Fitting a nanobody to the exposed strands of an acetyltransferase

This site on an acetyltransferase poses a mixed chemical problem. Its strands and adjoining loops place hydrophobic side chains beside charged ones, so a binder must cover greasy surface without stranding polar groups away from water or hydrogen-bond partners.

Target sequence: MTESPAPRTTTVTVTDEGDRFEARTDDGVVAGFAAYVREPGKVIFTHTEVDPAFEGKGIGSALAAGALDQVRASGERVVPLCPFIRAYIERHPDYEDLTRR

Starting nanobody: QVQLVETGGGLVQPGGSLRLSCTASGFKFSFAYMNWVRQAPGKGLEWLSGITGFHATTYYADSVKGRFTISRDNAKNTLYLQMNSLQPDDTAVYFCAKALFYSSDIHNLGLLDIWGQGTQVTVSS

Here is the predicted structure of the unmutated complex.
Amino acid sequence: MTESPAPRTTTVTVTDEGDRFEARTDDGVVAGFAAYVREPGKVIFTHTEVDPAFEGKGIGSALAAGALDQVRASGERVVPLCPFIRAYIERHPDYEDLTRR
Amino acid sequence: QVQLVETGGGLVQPGGSLRLSCTASGFKFSFAYMNWVRQAPGKGLEWLSGITGFHATTYYADSVKGRFTISRDNAKNTLYLQMNSLQPDDTAVYFCAKALFYSSDIHNLGLLDIWGQGTQVTVSS
Repeated sequence: MTESPAPRTTTVTVTDEGDRFEARTDDGVVAGFAAYVREPGKVIFTHTEVDPAFEGKGIGSALAAGALDQVRASGERVVPLCPFIRAYIERHPDYEDLTRR
Repeated sequence: QVQLVETGGGLVQPGGSLRLSCTASGFKFSFAYMNWVRQAPGKGLEWLSGITGFHATTYYADSVKGRFTISRDNAKNTLYLQMNSLQPDDTAVYFCAKALFYSSDIHNLGLLDIWGQGTQVTVSS
């Protein structure tokens, strides 16, 4: 389990639900999601939202990192159609290789 | 087990208002791009409005913009459509529908995979 703590943050686990990655708190609340369509060899991120009640708590970064790490582990590529995942990759170049084949 | 149920339809005079509700079960409502669509007598389907999950970003067809307001209550798994300034040509069966996935084509009827049975709205003197 990877934690991404910051002052007043909520620890989340990022899970793949088959059509989205969810950022879920340890008390079971879904604080954010990254929706995708999966095609052979790639995960197409289409939409990402963080619940406004969890804004400013590092949820978006934890969600993006957790999702991208899992796609890397699966050997798939990323197509970042959603602006949130695209911006995250721009700020974290270690993930840029996932957008290329 | 997946179900959408519309309520709130009825007979209303021109210029009147109605609020439609759509209760969802059997899927994760809070993540879904939800939509209202109508079908007037003898006509095809007309997309009216859509709303995203957490941010509740709203979209409207030009024909209803300014008169209709889409909203959602994720705690109650319920989608709403407030309809104001109703006119006879708003007479239709109104459906709520769930998109299969998020797409940049926000009014694509072909992506709506779960539909309610509809509720009749009749605007007449």

Every structure and outcome here came from computer prediction, and none from experiment. Numbering is sequential along each chain, not by an antibody scheme, and mutations always refer to the binder.

In the starting model, binder Phe31 in CDR1 lay against target Arg20, Glu22, Val30 and Phe33. The binder's CDR2 gathered Thr52, Phe54 and His55 around target Glu49. From CDR3, Phe101 met target Val37, and Tyr102 met target Phe33 and His47.

Design 1, with p.Gly53Ala and p.Phe101Val, scored far below the start. Binder Gly53 had only grazed target Glu49, while Phe101 had rested on target Val37. No reliable pose emerged. The added methyl may have crowded CDR2, or valine may have been too short, but the two effects could not be separated.

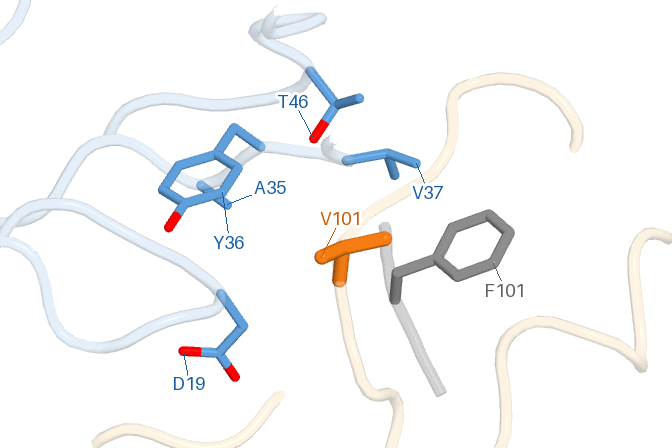
The p.Phe101Val mutation near target Ala35, Val37 and Thr46, with the old side chain gray, the new one orange and target residues blue. The close-ups each come from a single predicted structure, whose polar contacts are dashed; only those that persist from model to model count as bonds in the text.

Design 2 combined p.Phe31Tyr and p.Tyr102His, and the modelled interface deteriorated sharply. The binder could no longer be placed with confidence. Both rings became more polar, which might suit their shared hydrophobic neighbour, target Phe33, poorly.

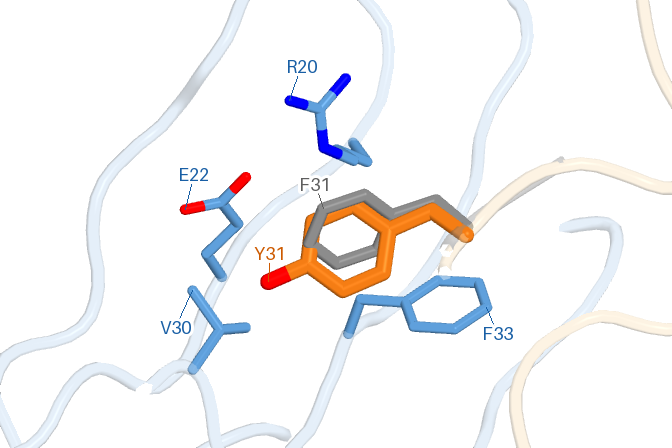
The p.Phe31Tyr mutation, overlaid on the earlier pose, with target Arg20, Glu22, Val30 and Phe33.

Design 3 carried p.His55Gln and p.Phe101Tyr and was predicted to strengthen binding. Binder Gln55 kept histidine's contacts, including hydrogen bonds with target Glu49 and the Val50 backbone, and Tyr101 still covered target Val37. The backbone of binder Gly53 gained a hydrogen bond to target Glu49, suggesting a better-seated CDR2, though neither mutation could be credited alone. Both were carried forward.

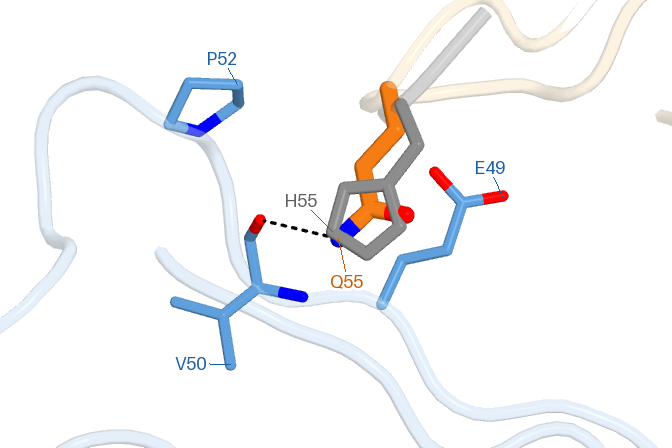
The p.His55Gln mutation beside target Glu49, Val50 and Pro52.

In design 4, p.Phe31Met and p.Phe54Trp made the modelled interaction much weaker than in the best design so far. Both binder phenylalanines had touched target Val30 and Phe33. A flexible chain and a larger ring may have spoiled that joint fit, but there was no dependable pose to examine.

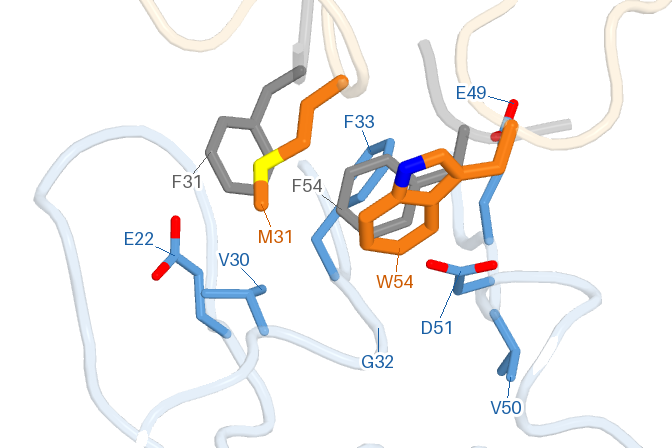
The p.Phe54Trp and p.Phe31Met mutations with target Glu22, Val30, Phe33 and Glu49.

Design 5 paired p.Gly53Arg with p.Tyr102Phe and was predicted to be very harmful. Binder Gly53 and Tyr102 had made backbone hydrogen bonds with target Glu49 and Thr46, respectively, and the variant's placement was uncertain. Arginine added considerable bulk and phenylalanine removed a hydroxyl; either could have mattered.

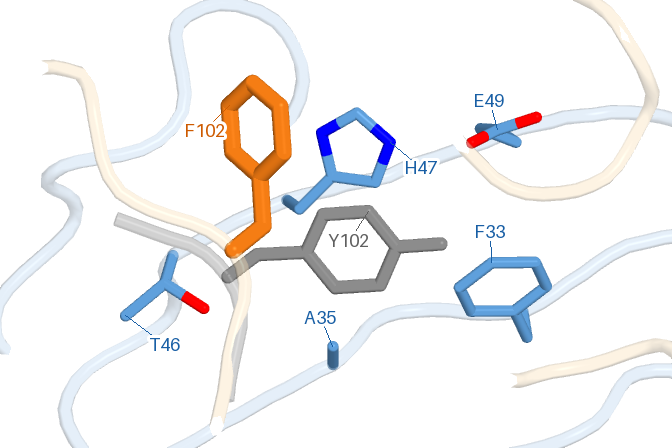
The p.Tyr102Phe mutation, overlaid on the earlier pose, near target Phe33, Thr46 and His47.

Design 6 made p.Phe54Trp alone and scored far below the best design so far. Binder Phe54 had nestled among target Val30, Gly32, Phe33, Glu49 and Asp51. Tryptophan by itself was enough to leave the pose unresolved, probably because its fused rings did not fit that space.

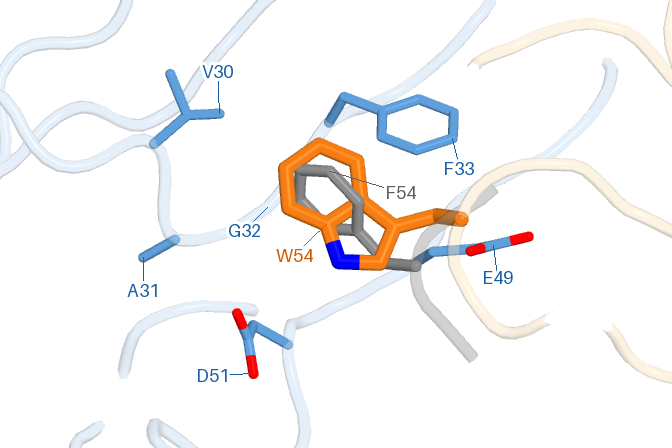
The p.Phe54Trp mutation among target Val30, Gly32, Phe33, Glu49 and Asp51.

With p.Thr52Arg and p.Tyr102Leu in design 7, the modelled interface deteriorated severely. Binder Thr52 had hydrogen-bonded to target Glu49, and Tyr102 had leaned on target Phe33 and His47. Arginine can pair with glutamate, but only if there is room for it, and leucine lacks a flat face. Without a trustworthy pose, both explanations remained conjecture.

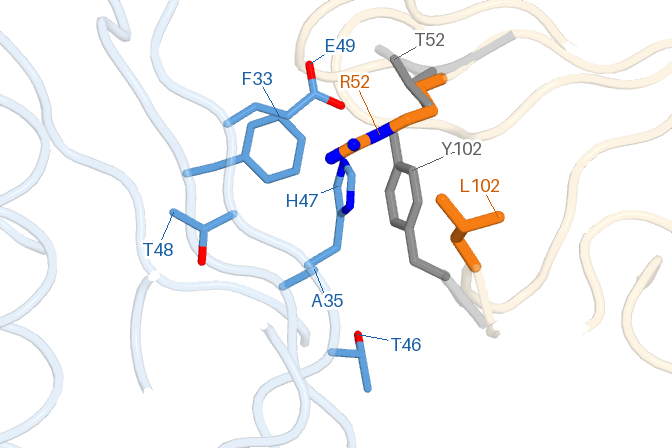
The p.Tyr102Leu and p.Thr52Arg mutations, overlaid on the earlier pose, with target Phe33, His47 and Glu49.

Design 8 introduced p.Phe31Trp and p.Phe54Asp, which were predicted to weaken binding greatly. No convincing complex formed in the model. Aspartate put a negative charge where a ring had touched target Glu49 and Asp51, making repulsion plausible, although the bulkier binder Trp31 may also have contributed.

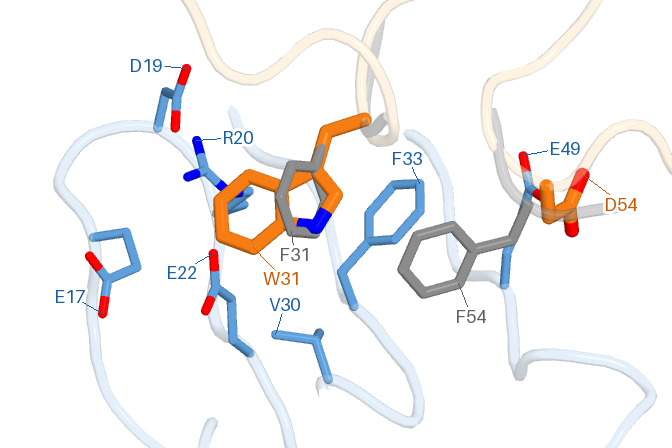
The p.Phe31Trp and p.Phe54Asp mutations, overlaid on the earlier pose, with target Arg20, Glu22, Phe33 and Glu49.

In design 9, p.Ser30Arg made the modelled interaction stronger. Binder Ser30 had no consistent contact, and the arginine merely brushed target Val30, so the contacts did not explain the gain. Positive charge might complement this generally acidic target from a distance. The mutation was kept, joining binder Gln55 and Tyr101.

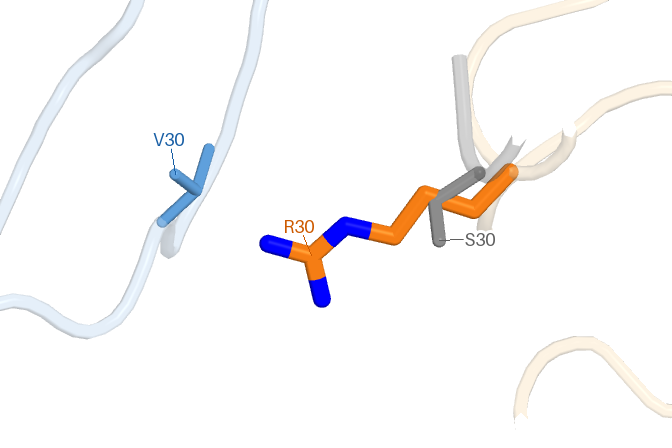
The p.Ser30Arg mutation beside target Val30.

Design 10 brought p.Ala56Lys and p.Tyr101Phe, and the modelled interface improved. Binder Lys56, like alanine, only skimmed target Glu49, and the restored Phe101 stayed against target Val37. Binder Gln55 lost its contact with target Pro52. Electrostatic attraction may have helped, but no salt bridge appeared and neither mutation was isolated. This became the best design so far.

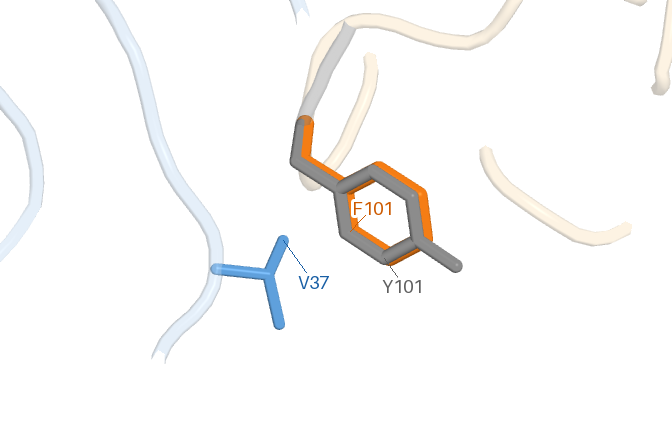
The p.Tyr101Phe mutation beside target Val37.

Design 11, carrying p.Phe54Asn and p.Tyr102Leu, scored far below design 10. Binder Phe54 had by then spread across target Val30 through Phe33, with Tyr102 also meeting target Phe33. The variant had no credible pose, possibly because it gave up both rings around that residue.

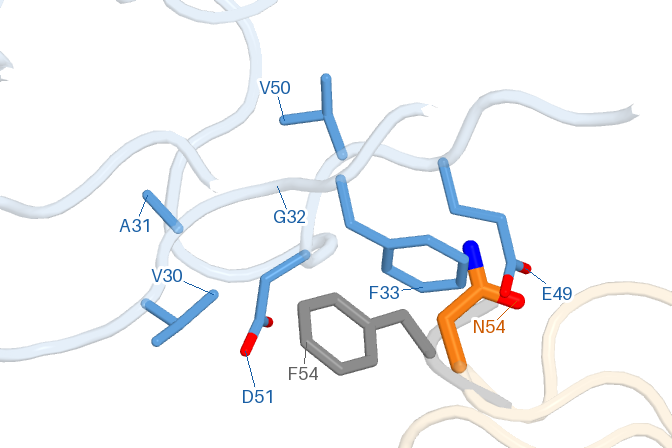
The p.Phe54Asn mutation, overlaid on the earlier pose, near target Gly32, Phe33, Glu49 and Asp51.

In design 12, p.Gly53Arg and p.Tyr102Asn were predicted to be strongly harmful. The new contacts could not be established. Arginine may have disturbed the binder backbone's approach to target Glu49, while asparagine offered little surface to replace the ring against target Phe33 and His47.

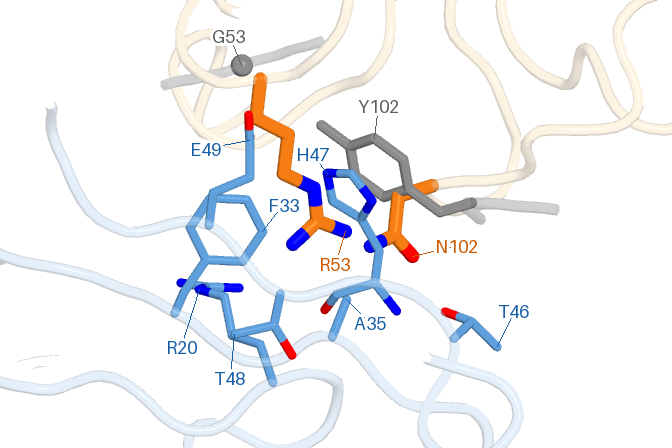
The p.Tyr102Asn and p.Gly53Arg mutations, overlaid on the earlier pose, with target Phe33, His47 and Glu49.

Design 13 combined p.Phe31His and p.Tyr102Glu, and the modelled interaction became far weaker. Both original binder rings had bordered target Phe33. Their polar replacements would cost more to remove from water, a possible reason why the prediction settled on no clear arrangement.

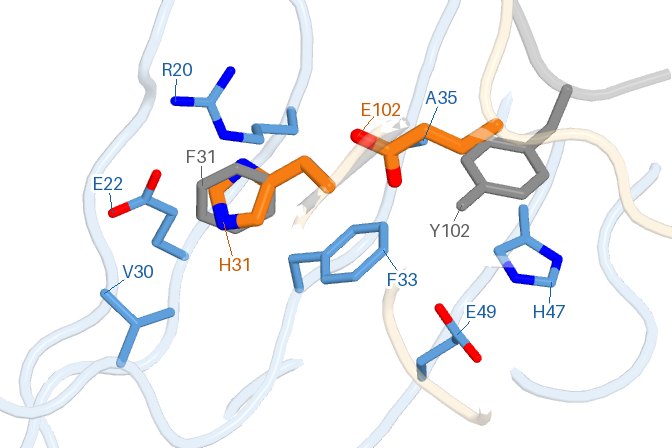
The p.Tyr102Glu and p.Phe31His mutations, overlaid on the earlier pose, with target Arg20, Glu22, Phe33 and His47.

Design 14, with p.Phe54Leu and p.Asn108Asp, scored far below the best design so far. Binder Leu54 still reached target Phe33, Glu49 and Asp51, but no longer Val30, Ala31 or Gly32. The hydrogen bond from binder Thr52 to target Glu49 disappeared, as did the contacts of binder Phe31 with target Glu22 and binder Tyr102 with target Phe33. New packing against target Pro52 and Thr46 did not compensate. Binder position 108 made no lasting contact before or after, so leucine was the likelier cause, although the added negative charge could not be excluded.

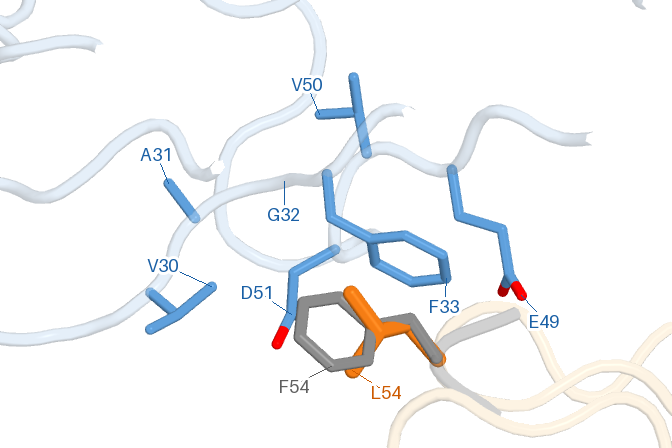
The p.Phe54Leu mutation among target Val30, Ala31, Gly32, Phe33 and Glu49.

Design 15 made only p.Tyr102Gln, which was predicted to weaken binding substantially. Binder Gln102 touched and hydrogen-bonded to target His47, but lost tyrosine's contact with target Phe33 and the backbone hydrogen bond to target Thr46. Binder Phe31 and Thr52 also let go of target Glu22 and Glu49, respectively. A new hydrogen bond apparently could not replace a ring that helped position the wider interface.

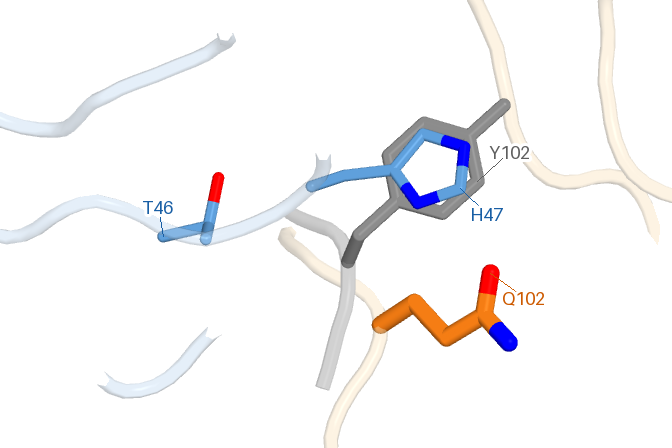
The p.Tyr102Gln mutation with target Thr46 and His47, the old binder overlaid on the new pose.

With p.Gly53Glu and p.Tyr102Arg in design 16, the modelled interface deteriorated greatly, leaving no reliable pose. Glutamate brought like charge to a binder position that had hydrogen-bonded to target Glu49, and arginine replaced the ring beside target Phe33 and His47. Either might have been responsible.

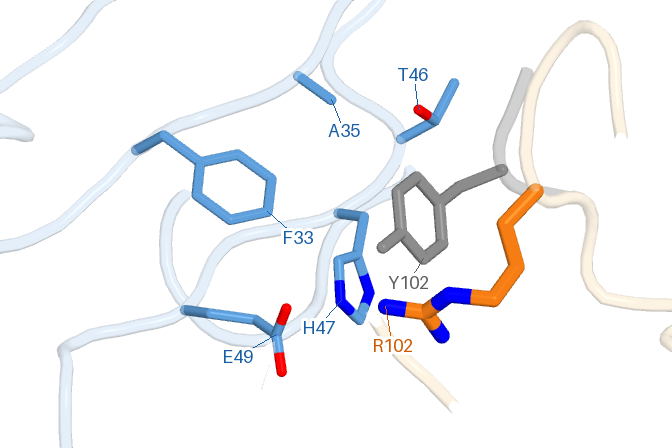
The p.Tyr102Arg mutation, overlaid on the earlier pose, near target Phe33, Thr46 and His47.

The best overall was design 10, which differed from the start by p.Ser30Arg, p.His55Gln and p.Ala56Lys. It scored far above the start, and its interface was predicted with moderate confidence.

Final nanobody: QVQLVETGGGLVQPGGSLRLSCTASGFKFRFAYMNWVRQAPGKGLEWLSGITGFQKTTYYADSVKGRFTISRDNAKNTLYLQMNSLQPDDTAVYFCAKALFYSSDIHNLGLLDIWGQGTQVTVSS

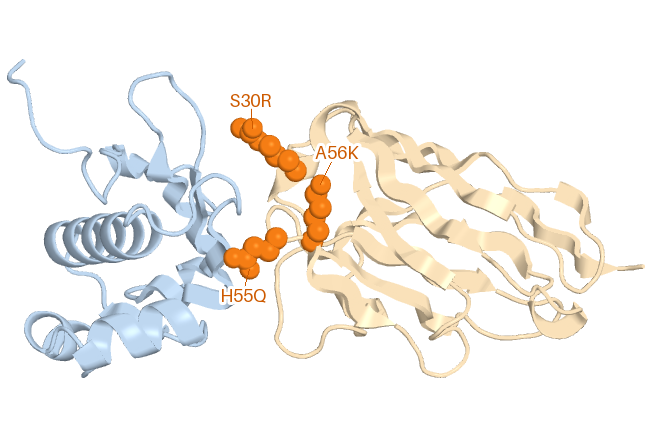
The whole final complex, with the target pale blue, the binder pale orange and side chains that differ from the start as orange spheres.

The predictions favored a binder that surrounded target Phe33 with the rings of Phe31, Phe54 and Tyr102, and covered target Val37 with phenylalanine or tyrosine at position 101. They also favored hydrogen bonds to target Glu49 from binder Thr52 and the backbone of Gly53, Phe54 and Gln55. Positive side chains at the binder's rim, Arg30 and perhaps Lys56, appeared helpful.

The clearest things to avoid were tryptophan at binder position 54 and glutamine at 102, each predicted to be very harmful alone. Every other replacement of binder Phe31, Thr52, Gly53, Phe54 or Tyr102 also scored far lower, though always alongside a second mutation. On that evidence, the models favored keeping the aromatic core and the small CDR2 residues intact, and adding positive charge only at the edge.